Exposed aromatic and aliphatic side chains on β-strands, interspersed with polar groups and bordered by acidic loops, pose a double problem: a partner must cover the oily surface while compensating the polar atoms it strips of water. Such is the site on this target, a DUF3617 family protein from Rhodobacterales. The partner is a 78-residue minibinder that meets it mainly through two helices and the loop between them. All structures and binding outcomes here are computed predictions, and none has been measured.

Target sequence: MHRLTCLTAMICLPALAQAAPWHGIWSAEPDWCVNAERIGSVTPAPILLSASEMLGYENSCDITAVDEVDGLSAWQIDITCQSEGDLYEERRLIMVDGDRMWMWFGADEPLLFTRCPA

Starting binder: MASNEGLTPKERFKRENFGAPIAPKPFTREERILIIKAQIVVVEFLLAEARESGSSPSYIEYLEEMYEDFRAKLAALQ

Co-folded model of the target and the binder:
Amino acid sequence: MHRLTCLTAMICLPALAQAAPWHGIWSAEPDWCVNAERIGSVTPAPILLSASEMLGYENSCDITAVDEVDGLSAWQIDITCQSEGDLYEERRLIMVDGDRMWMWFGADEPLLFTRCPA
Amino acid sequence: MASNEGLTPKERFKRENFGAPIAPKPFTREERILIIKAQIVVVEFLLAEARESGSSPSYIEYLEEMYEDFRAKLAALQ
């Protein structure tokens, strides 16, 4: 009973790896990043992606599933959104390359976003 | 007729979140390769979903042709 094992210290390491490349504040036009602290209040503005939410001006979504795509820096996400009193579900693919993100809404061409500076 | 009915998911997102026009942005060849690889993945899961839900043969054929077109474009870029 002289010492606890180092097992407690090992548990802290997994918590440091929870951030994903697609988390962040993303803008369709770099000039809109001036409104990064006012998402939901003004437009034009960027959007926020976190582990559990996708937030924009008139769009608020819960992220309900995330599946990593083998061989790409890309994720399929399932979202439940509320807009104008309607609740709807969508599936999107997002792909990240550094400070650029592409988002697909189906077979249409993707939208491009740039990461806002911290 | 200006309801969200008849809007694609992308059109709805742009209407809800973009308060101004966006400029066209050119892609490098390397970016186009990545984009097409990701578009192939999108078509693959749309095909799987359409087959599982019993979608019409003409819709499945449309997706199969789109898949082959993206495969050909990818091969041409590599």
């Amino acid at each position: 009973m002289h010492r606890l094992t180092c097992l407690t210290a090992m548990i802290c390491l997994p918590a440091l790896a929870q951030a994903a490349p697609w988390h962040g504040i993303w803008s369709a036009e770099p000039d809109w990043c001036v409104n990064a602290e006012r998402i939901g209040s003004v437009t034009p503005a960027p959007i926020l992606l976190s582990a559990s939410e996708m937030l924009g001006y008139e769009n608020s979504c819960d992220i309900t599933a995330v599946d990593e795509v083998d061989g790409l820096s890309a994720w399929q996400i399932d979202i439940t959104c509320q807009s104008e009193g309607d609740l709807y579900e969508e599936r999107r693919l997002i792909m990240v390359d550094g400070d650029r993100m592409w988002m697909w809404f189906g077979a249409d061409e993707p939208l491009l976003f740039t990461r806002c500076p911290a | 007729m200006a309801s969200n009915e008849g809007l694609t998911p992308k059109e709805r997102f742009k209407r809800e979140n973009f308060g101004a026009p966006i400029a066209p942005k050119p892609f490098t060849r390397e970016e186009r390769i990545l984009i097409i690889k990701a578009q192939i993945v999108v078509v693959e899961f749309l095909l799987a979903e359409a087959r599982e839900s019993g979608s019409s043969p003409s819709y499945i054929e449309y997706l199969e042709e789109m898949y082959e077109d993206f495969r050909a474009k990818l091969a041409a870029l590599q």

Each candidate makes its replacements in the incumbent, the best design so far, and is judged against it.

## Candidate 1: N4Y+L46E

N4Y+L46E is predicted to be unfavorable for binding. In the binder's second helix, Leu46 rests against target Ala107, whereas Glu46 only grazes that residue and Gly106. Binder Tyr4 finds no lasting partner. A salt bridge appears between binder Glu49 and target Arg91, but apparently does not repay the lost nonpolar contact.

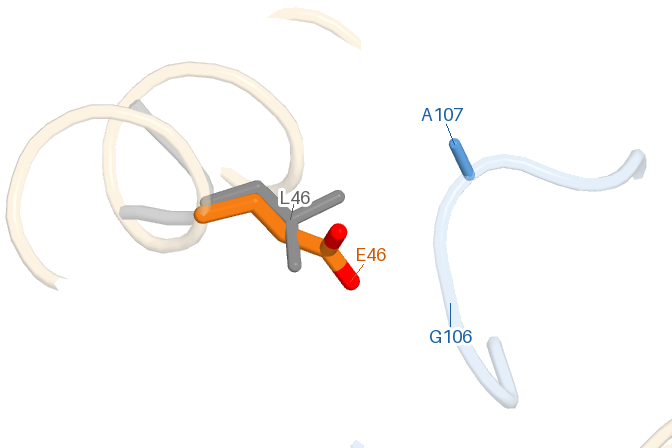
L46E beside target Gly106 and Ala107, with the old side chain gray, the new one orange and target residues blue. Throughout, dashed lines are the polar contacts of just the one model drawn; the description keeps to bonds found in a majority of the models.

## Candidate 2: F18P+V42N

With F18P+V42N, the modelled complex seems about as tightly bound, and the incumbent stays. In the binder's loop, Phe18 lies against target Ala28, Trp32, Leu111 and Phe113; proline instead meets target Thr43 and Tyr57. Binder Asn42 preserves valine's packing against target Leu93 and Trp104 and adds a hydrogen bond to the Gly106 backbone. Gains and losses may cancel.

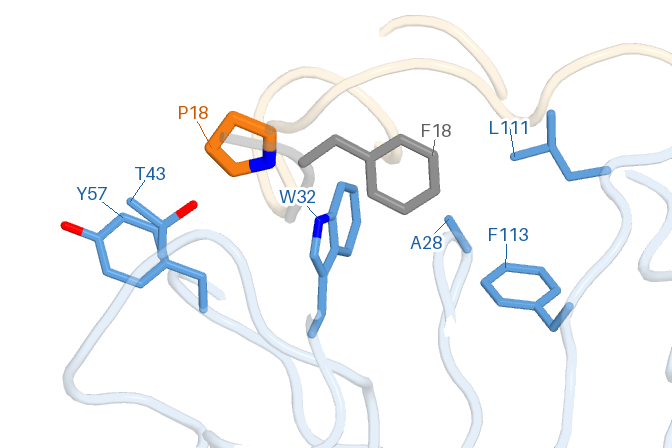
F18P among target Ala28, Trp32, Thr43, Tyr57, Leu111 and Phe113.

## Candidate 3: M1G+N4Y+Q39S

With M1G+N4Y+Q39S included, the binder is expected to outbind the incumbent. Gln39, in its second helix, leans on target Trp104, while the shorter serine hydrogen-bonds to it. Binder Gly1 and Tyr4 make no persistent contact, so that bond is the likeliest explanation, although serine is not tested alone. All three replacements are carried forward.

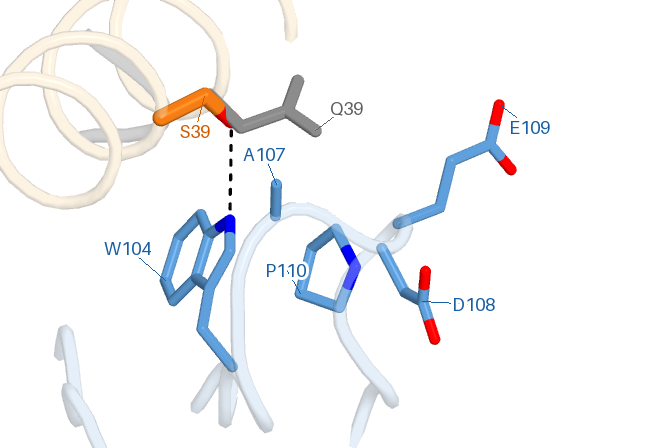
Q39S near target Trp104 and the loop from Ala107 to Pro110.

## Candidate 4: K14L+K25R+E31D

With K14L+K25R+E31D in place, the binder is predicted to underperform the incumbent. All three positions keep their partners, and binder Arg25 adds a hydrogen bond to target Thr114. Elsewhere, binder Glu16 loses bonds to target Glu58 and Asn59, and binder Phe18 leaves target Leu111. The local contacts do not explain the decline.

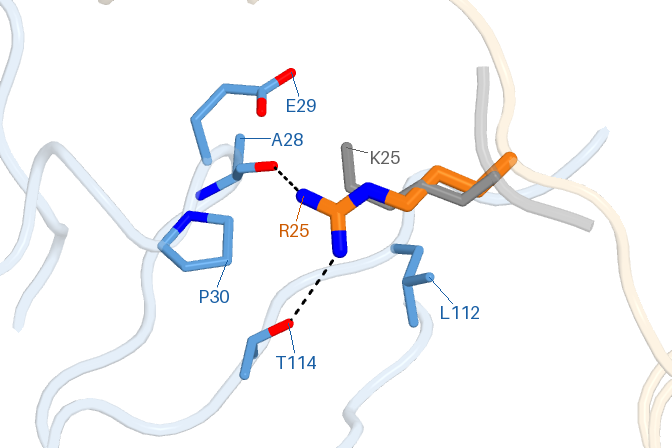
K25R with target Ala28, Glu29, Leu112 and Thr114.

## Candidate 5: A23T+K25F+K37Y

A23T+K25F+K37Y is computed to be unfavorable for binding. Lys25, in the binder's loop, forms a salt bridge with target Glu29 and a hydrogen bond to the Ala28 backbone. Phenylalanine can do neither, though it lies against target Arg100 and Leu112. Binder Thr23 and Tyr37 preserve the earlier contacts, which points to the missing amine as the probable cost.

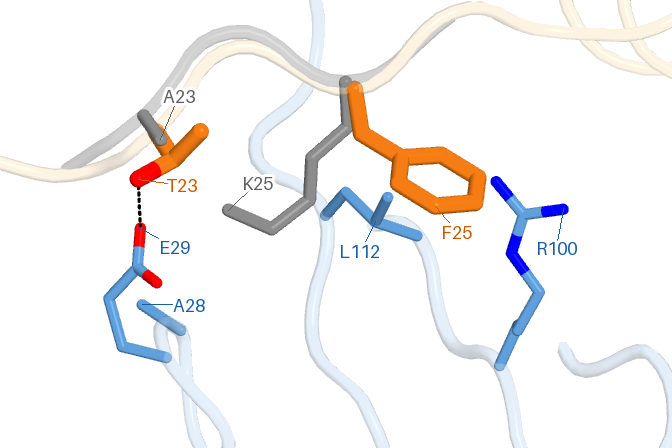
K25F and A23T with target Ala28, Glu29, Arg100 and Leu112.

## Candidate 6: A20T+K25I+L34I

With A20T+K25I+L34I, the modelled complex seems much more loosely bound. Binder Ile25 retains none of lysine's contacts, and Thr20 merely brushes target Trp32, where alanine fits against both Trp32 and Pro44. Binder Ala23 also loses its backbone bond to target Glu29. A loosened loop seems to outweigh the contact that binder Ile34 gains with target Trp102.

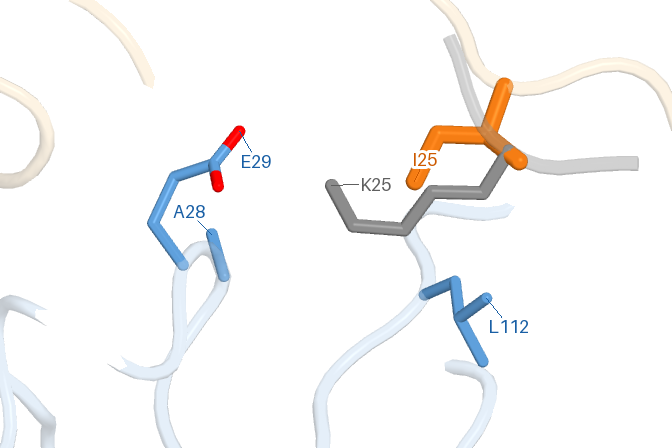
K25I with target Ala28, Glu29 and Leu112.

## Candidate 7: E16R+L34I

A binder that includes E16R+L34I is expected to fall far below the incumbent. Glu16, in its first helix, hydrogen-bonds to target Asn59, Ser83 and Tyr88 and pairs backbones with Glu58. Of these bonds, arginine keeps only the one to Ser83. Its length and charge may fit poorly, but binder Ile34, branched near the backbone and less suited to a helix, could share the blame.

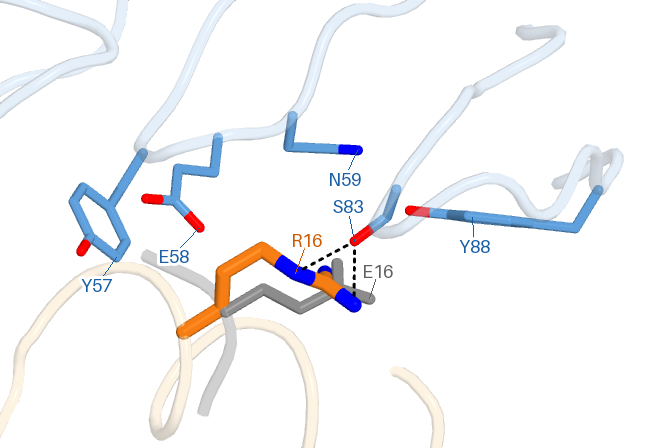
E16R with target Glu58, Asn59, Ser83 and Tyr88.

## Candidate 8: E16H+G19H

With E16H+G19H in place, the binder appears in the prediction to match the incumbent, which is retained. Binder His16 keeps the bond to target Ser83 and trades the others for one to the Tyr57 backbone and contact with Glu84. Binder His19 settles against target Thr43 and Tyr57. Position 16 therefore seems not to require a negative charge.

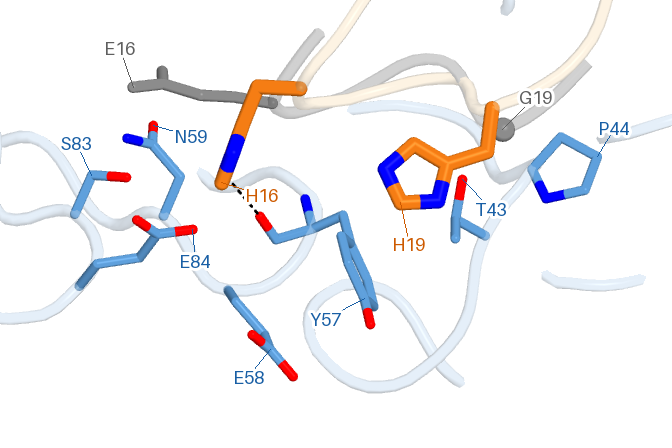
E16H and G19H with target Thr43, Tyr57, Ser83 and Glu84.

## Candidate 9: N17S+E31W

N17S+E31W is predicted to be strongly unfavorable for binding. In the incumbent, Asn17 hydrogen-bonds to the backbone of target Tyr57, and binder Glu31 pairs with target Arg100 while resting on Trp102. Serine may be too short for the first role, and tryptophan cannot form a salt bridge. The candidate cannot be placed reliably on the target, so these reasons remain conjecture.

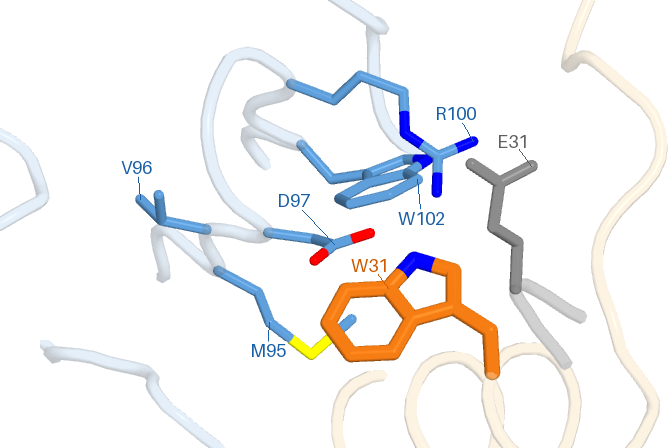
E31W with target Met95, Asp97, Arg100 and Trp102.

## Candidate 10: F18Y+A23S+A38H

With F18Y+A23S+A38H, the complex is computed to be far more loosely bound. Its geometry is too uncertain to assign new contacts. Binder Tyr18 would bring a hydroxyl into phenylalanine's largely nonpolar surroundings, and His38 would add bulk where alanine meets target Trp104. Either might disturb the fit, and a contribution from binder Ser23 cannot be excluded.

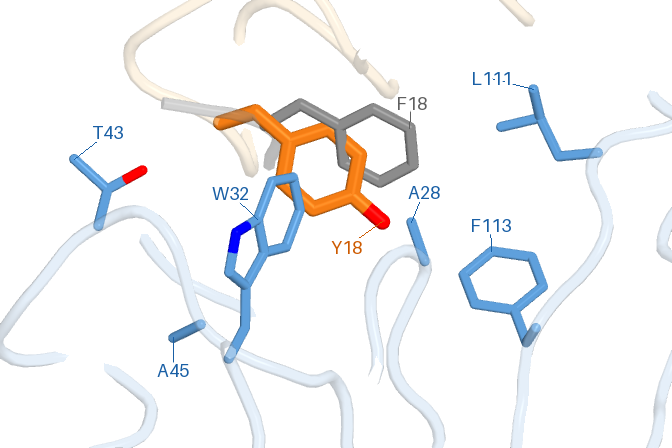
F18Y with target Ala28, Trp32, Leu111 and Phe113.

## Candidate 11: F13W+K37Y

With F13W+K37Y included, the binder is expected to trail the incumbent by a wide margin. Phe13, in its first helix, sits among target Ile47, Phe105, Leu111 and Phe113. Tryptophan keeps these and reaches target Arg92, but binder Glu16 loses bonds to target Glu58 and Ser83, perhaps because the larger ring displaces the helix. Binder Tyr37 also retains little of lysine's contact with target Leu72.

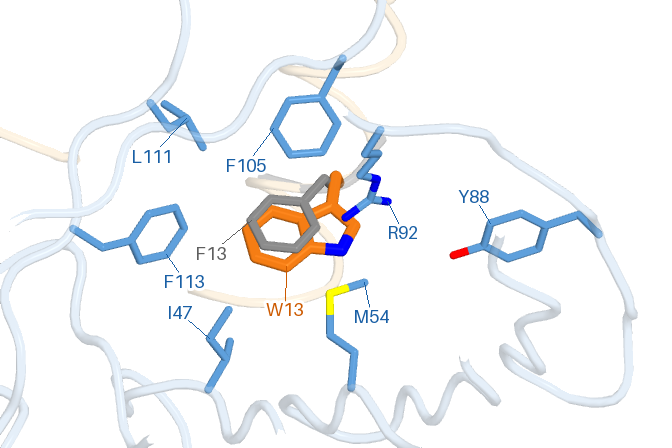
F13W among target Ile47, Arg92, Phe105, Leu111 and Phe113.

## Candidate 12: R12Y+A20W+L34I

With R12Y+A20W+L34I in place, the modelled binder appears to fall far short of the incumbent. Binder Tyr12 engages target Ser83 in place of arginine's partner, Tyr88, while binder Glu16 loses its bonds to target Glu58, Asn59 and Tyr88. Binder Trp20 abandons alanine's seat, and Ile34 stays against target Met95. Disruption in both the first helix and the loop probably contributes.

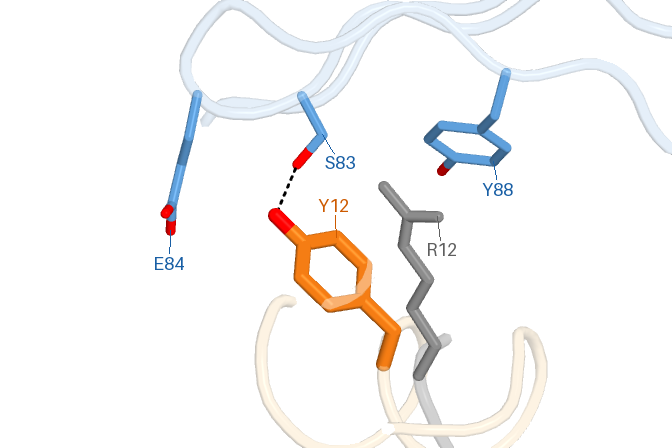
R12Y with target Ser83, Glu84 and Tyr88.

## Candidate 13: N17F+A20L

N17F+A20L is computed to be highly unfavorable for binding. Binder Phe17 spreads over target Ile47, Met54, Leu55, Gly56 and Asn59, but binder Phe13 loses target Ile47 and binder Phe18 loses target Leu111. Binder Leu20 holds target Pro44 without Trp32. The added bulk seems to make new contacts at the expense of established ones.

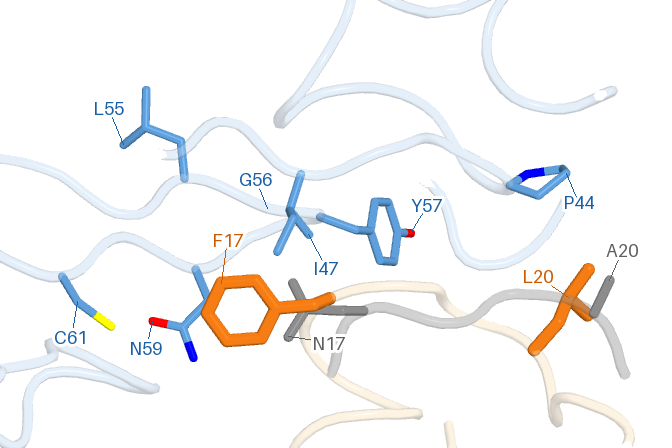
N17F and A20L with target Pro44, Ile47, Gly56, Tyr57 and Asn59.

## Candidate 14: E16Q+F27Y

With E16Q+F27Y, the modelled complex seems more tightly bound, and both replacements are carried forward. Binder Gln16 keeps only the bond to target Ser83. In the binder's loop, Tyr27 stays on target Trp102 but leaves Leu112, while binder Pro26 gains a backbone bond to target Arg100. These contacts do not readily explain the gain. Removing a negative charge near target Glu58 and Glu84 may help, but neither replacement is tested alone.

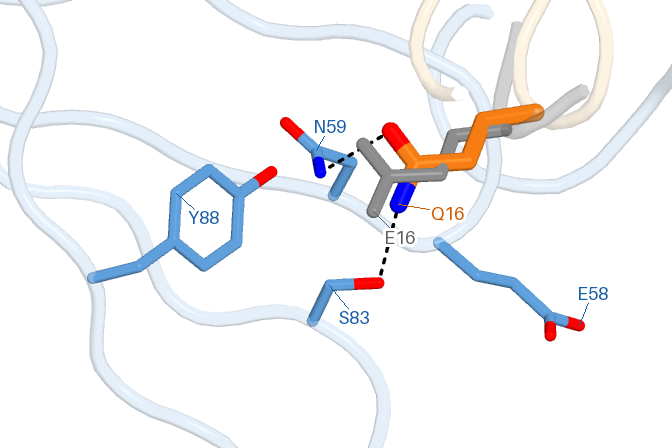
E16Q with target Glu58, Asn59, Ser83 and Tyr88.

## Candidate 15: K10I+E31Q+I35W

A binder carrying K10I+E31Q+I35W is expected to underperform the incumbent greatly. Its Ile10 lacks lysine's hydrogen bond to the target Glu109 backbone, its Gln31 forfeits the salt bridge to target Arg100, and its Trp35 loses isoleucine's contact with target Trp104. The whole binder shifts, drawing Ala20 away from target Trp32 and Pro44. Lost polar anchors and added bulk may act together.

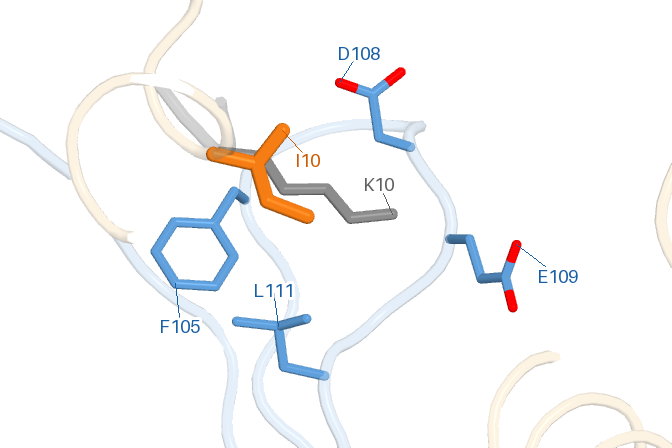
K10I with target Phe105, Asp108, Glu109 and Leu111.

## Candidate 16: I35V+V42N+F45L

With I35V+V42N+F45L in place, the binder is predicted roughly to match the incumbent, which stays. Along its second helix, Val35 no longer reaches target Trp104, and binder Leu45 only skims target Val69 and Gln76. Binder Asn42 again bonds to the target Gly106 backbone, and binder Lys10 gains a salt bridge to target Asp108. These polar gains may offset the thinner packing.

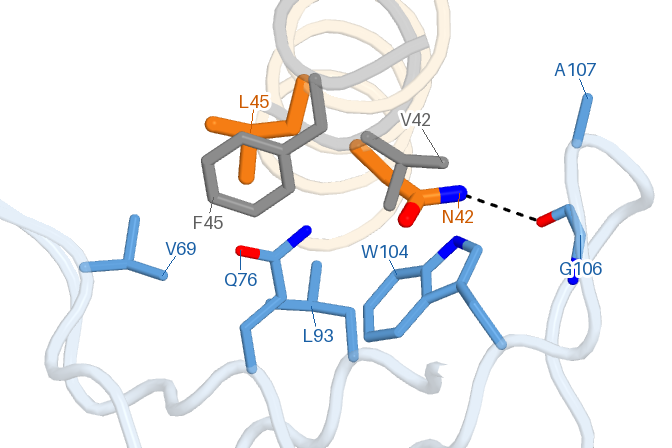
V42N and F45L with target Val69, Gln76, Leu93, Trp104 and Gly106.

## Candidate 17: N17Y+K25L+E31W

N17Y+K25L+E31W is predicted to be strongly unfavorable for binding. Binder Tyr17 exchanges asparagine's bond to the target Tyr57 backbone for packing and bonds to target Thr43 and Asn59. Binder Leu25 and Trp31 remain in contact but give up the salt bridges to target Glu29 and Arg100, respectively. Losing both ion pairs plausibly outweighs what the rings add.

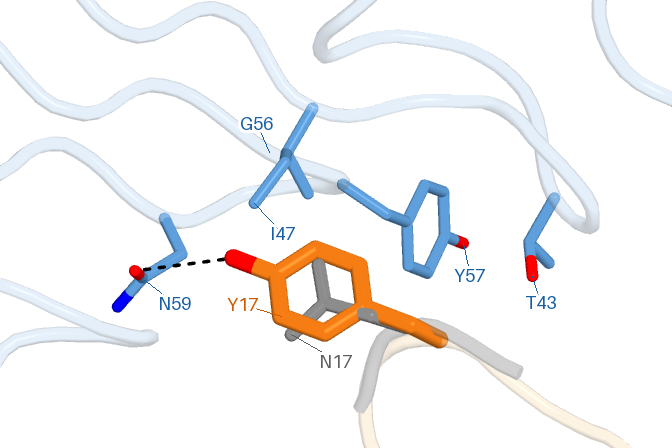
N17Y with target Thr43, Ile47, Gly56, Tyr57 and Asn59.

## Candidate 18: A20I+L46E

With A20I+L46E, the modelled complex seems more loosely bound. Binder Ile20 scarcely reaches target Trp32, and the surrounding loop loses backbone bonds to target Thr43, Glu29 and Arg100, suggesting too little room for isoleucine. Binder Glu46 meets target Gly106 instead of Ala107. The bridge from binder Glu49 to target Arg91 reappears, again without a net benefit.

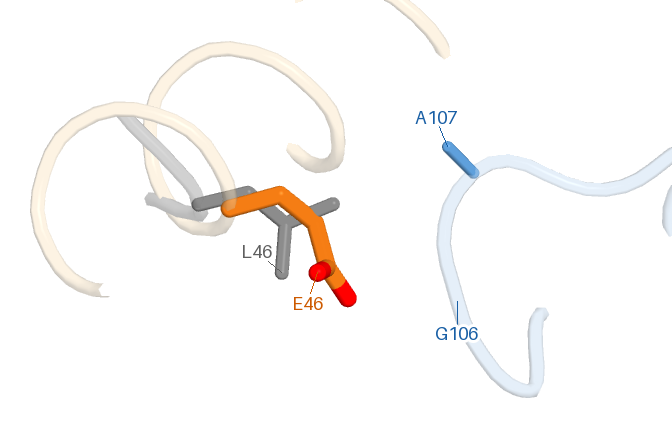
L46E beside target Gly106 and Ala107.

## The resulting design

Candidate 14 is the best overall. It carries M1G+N4Y+E16Q+F27Y+Q39S, has a confidently modelled interface, and is predicted to bind far better than the starting design.

Final binder: GASYEGLTPKERFKRQNFGAPIAPKPYTREERILIIKASIVVVEFLLAEARESGSSPSYIEYLEEMYEDFRAKLAALQ

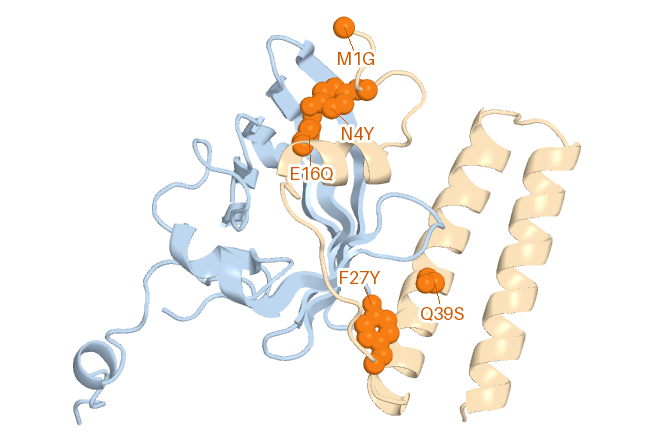
The whole final complex, with the target pale blue, the binder pale orange and side chains that differ from the start as orange spheres.

Because replacements always come in groups, preferences at single positions are inferences. In the binder's first helix, the predictions favor Phe13 on the target's hydrophobic patch, with Lys10 and Asn17 hydrogen-bonding to the target backbone. Position 16 appears best served by a neutral polar side chain that reaches target Ser83, such as glutamine.

In the binder's loop, they favor a small Ala20 against target Trp32 and Pro44, Lys25 paired with target Glu29, and an aromatic residue at 27 against target Trp102. Binder Phe18 fills a nonpolar site, although proline is tolerated alongside Asn42.

In the second helix, they favor Glu31 opposite target Arg100, the small binder residues Ala38 and Ser39 beside target Trp104, and leucine at binder positions 34 and 46. Position 42 accepts valine or asparagine.

The changes to avoid are those that remove the salt bridges at binder positions 25 and 31 or add bulk at 13, 17 and 20. The predictions favor side chains that cover the target's nonpolar surface while leaving these ion pairs and the loop's backbone hydrogen bonds intact.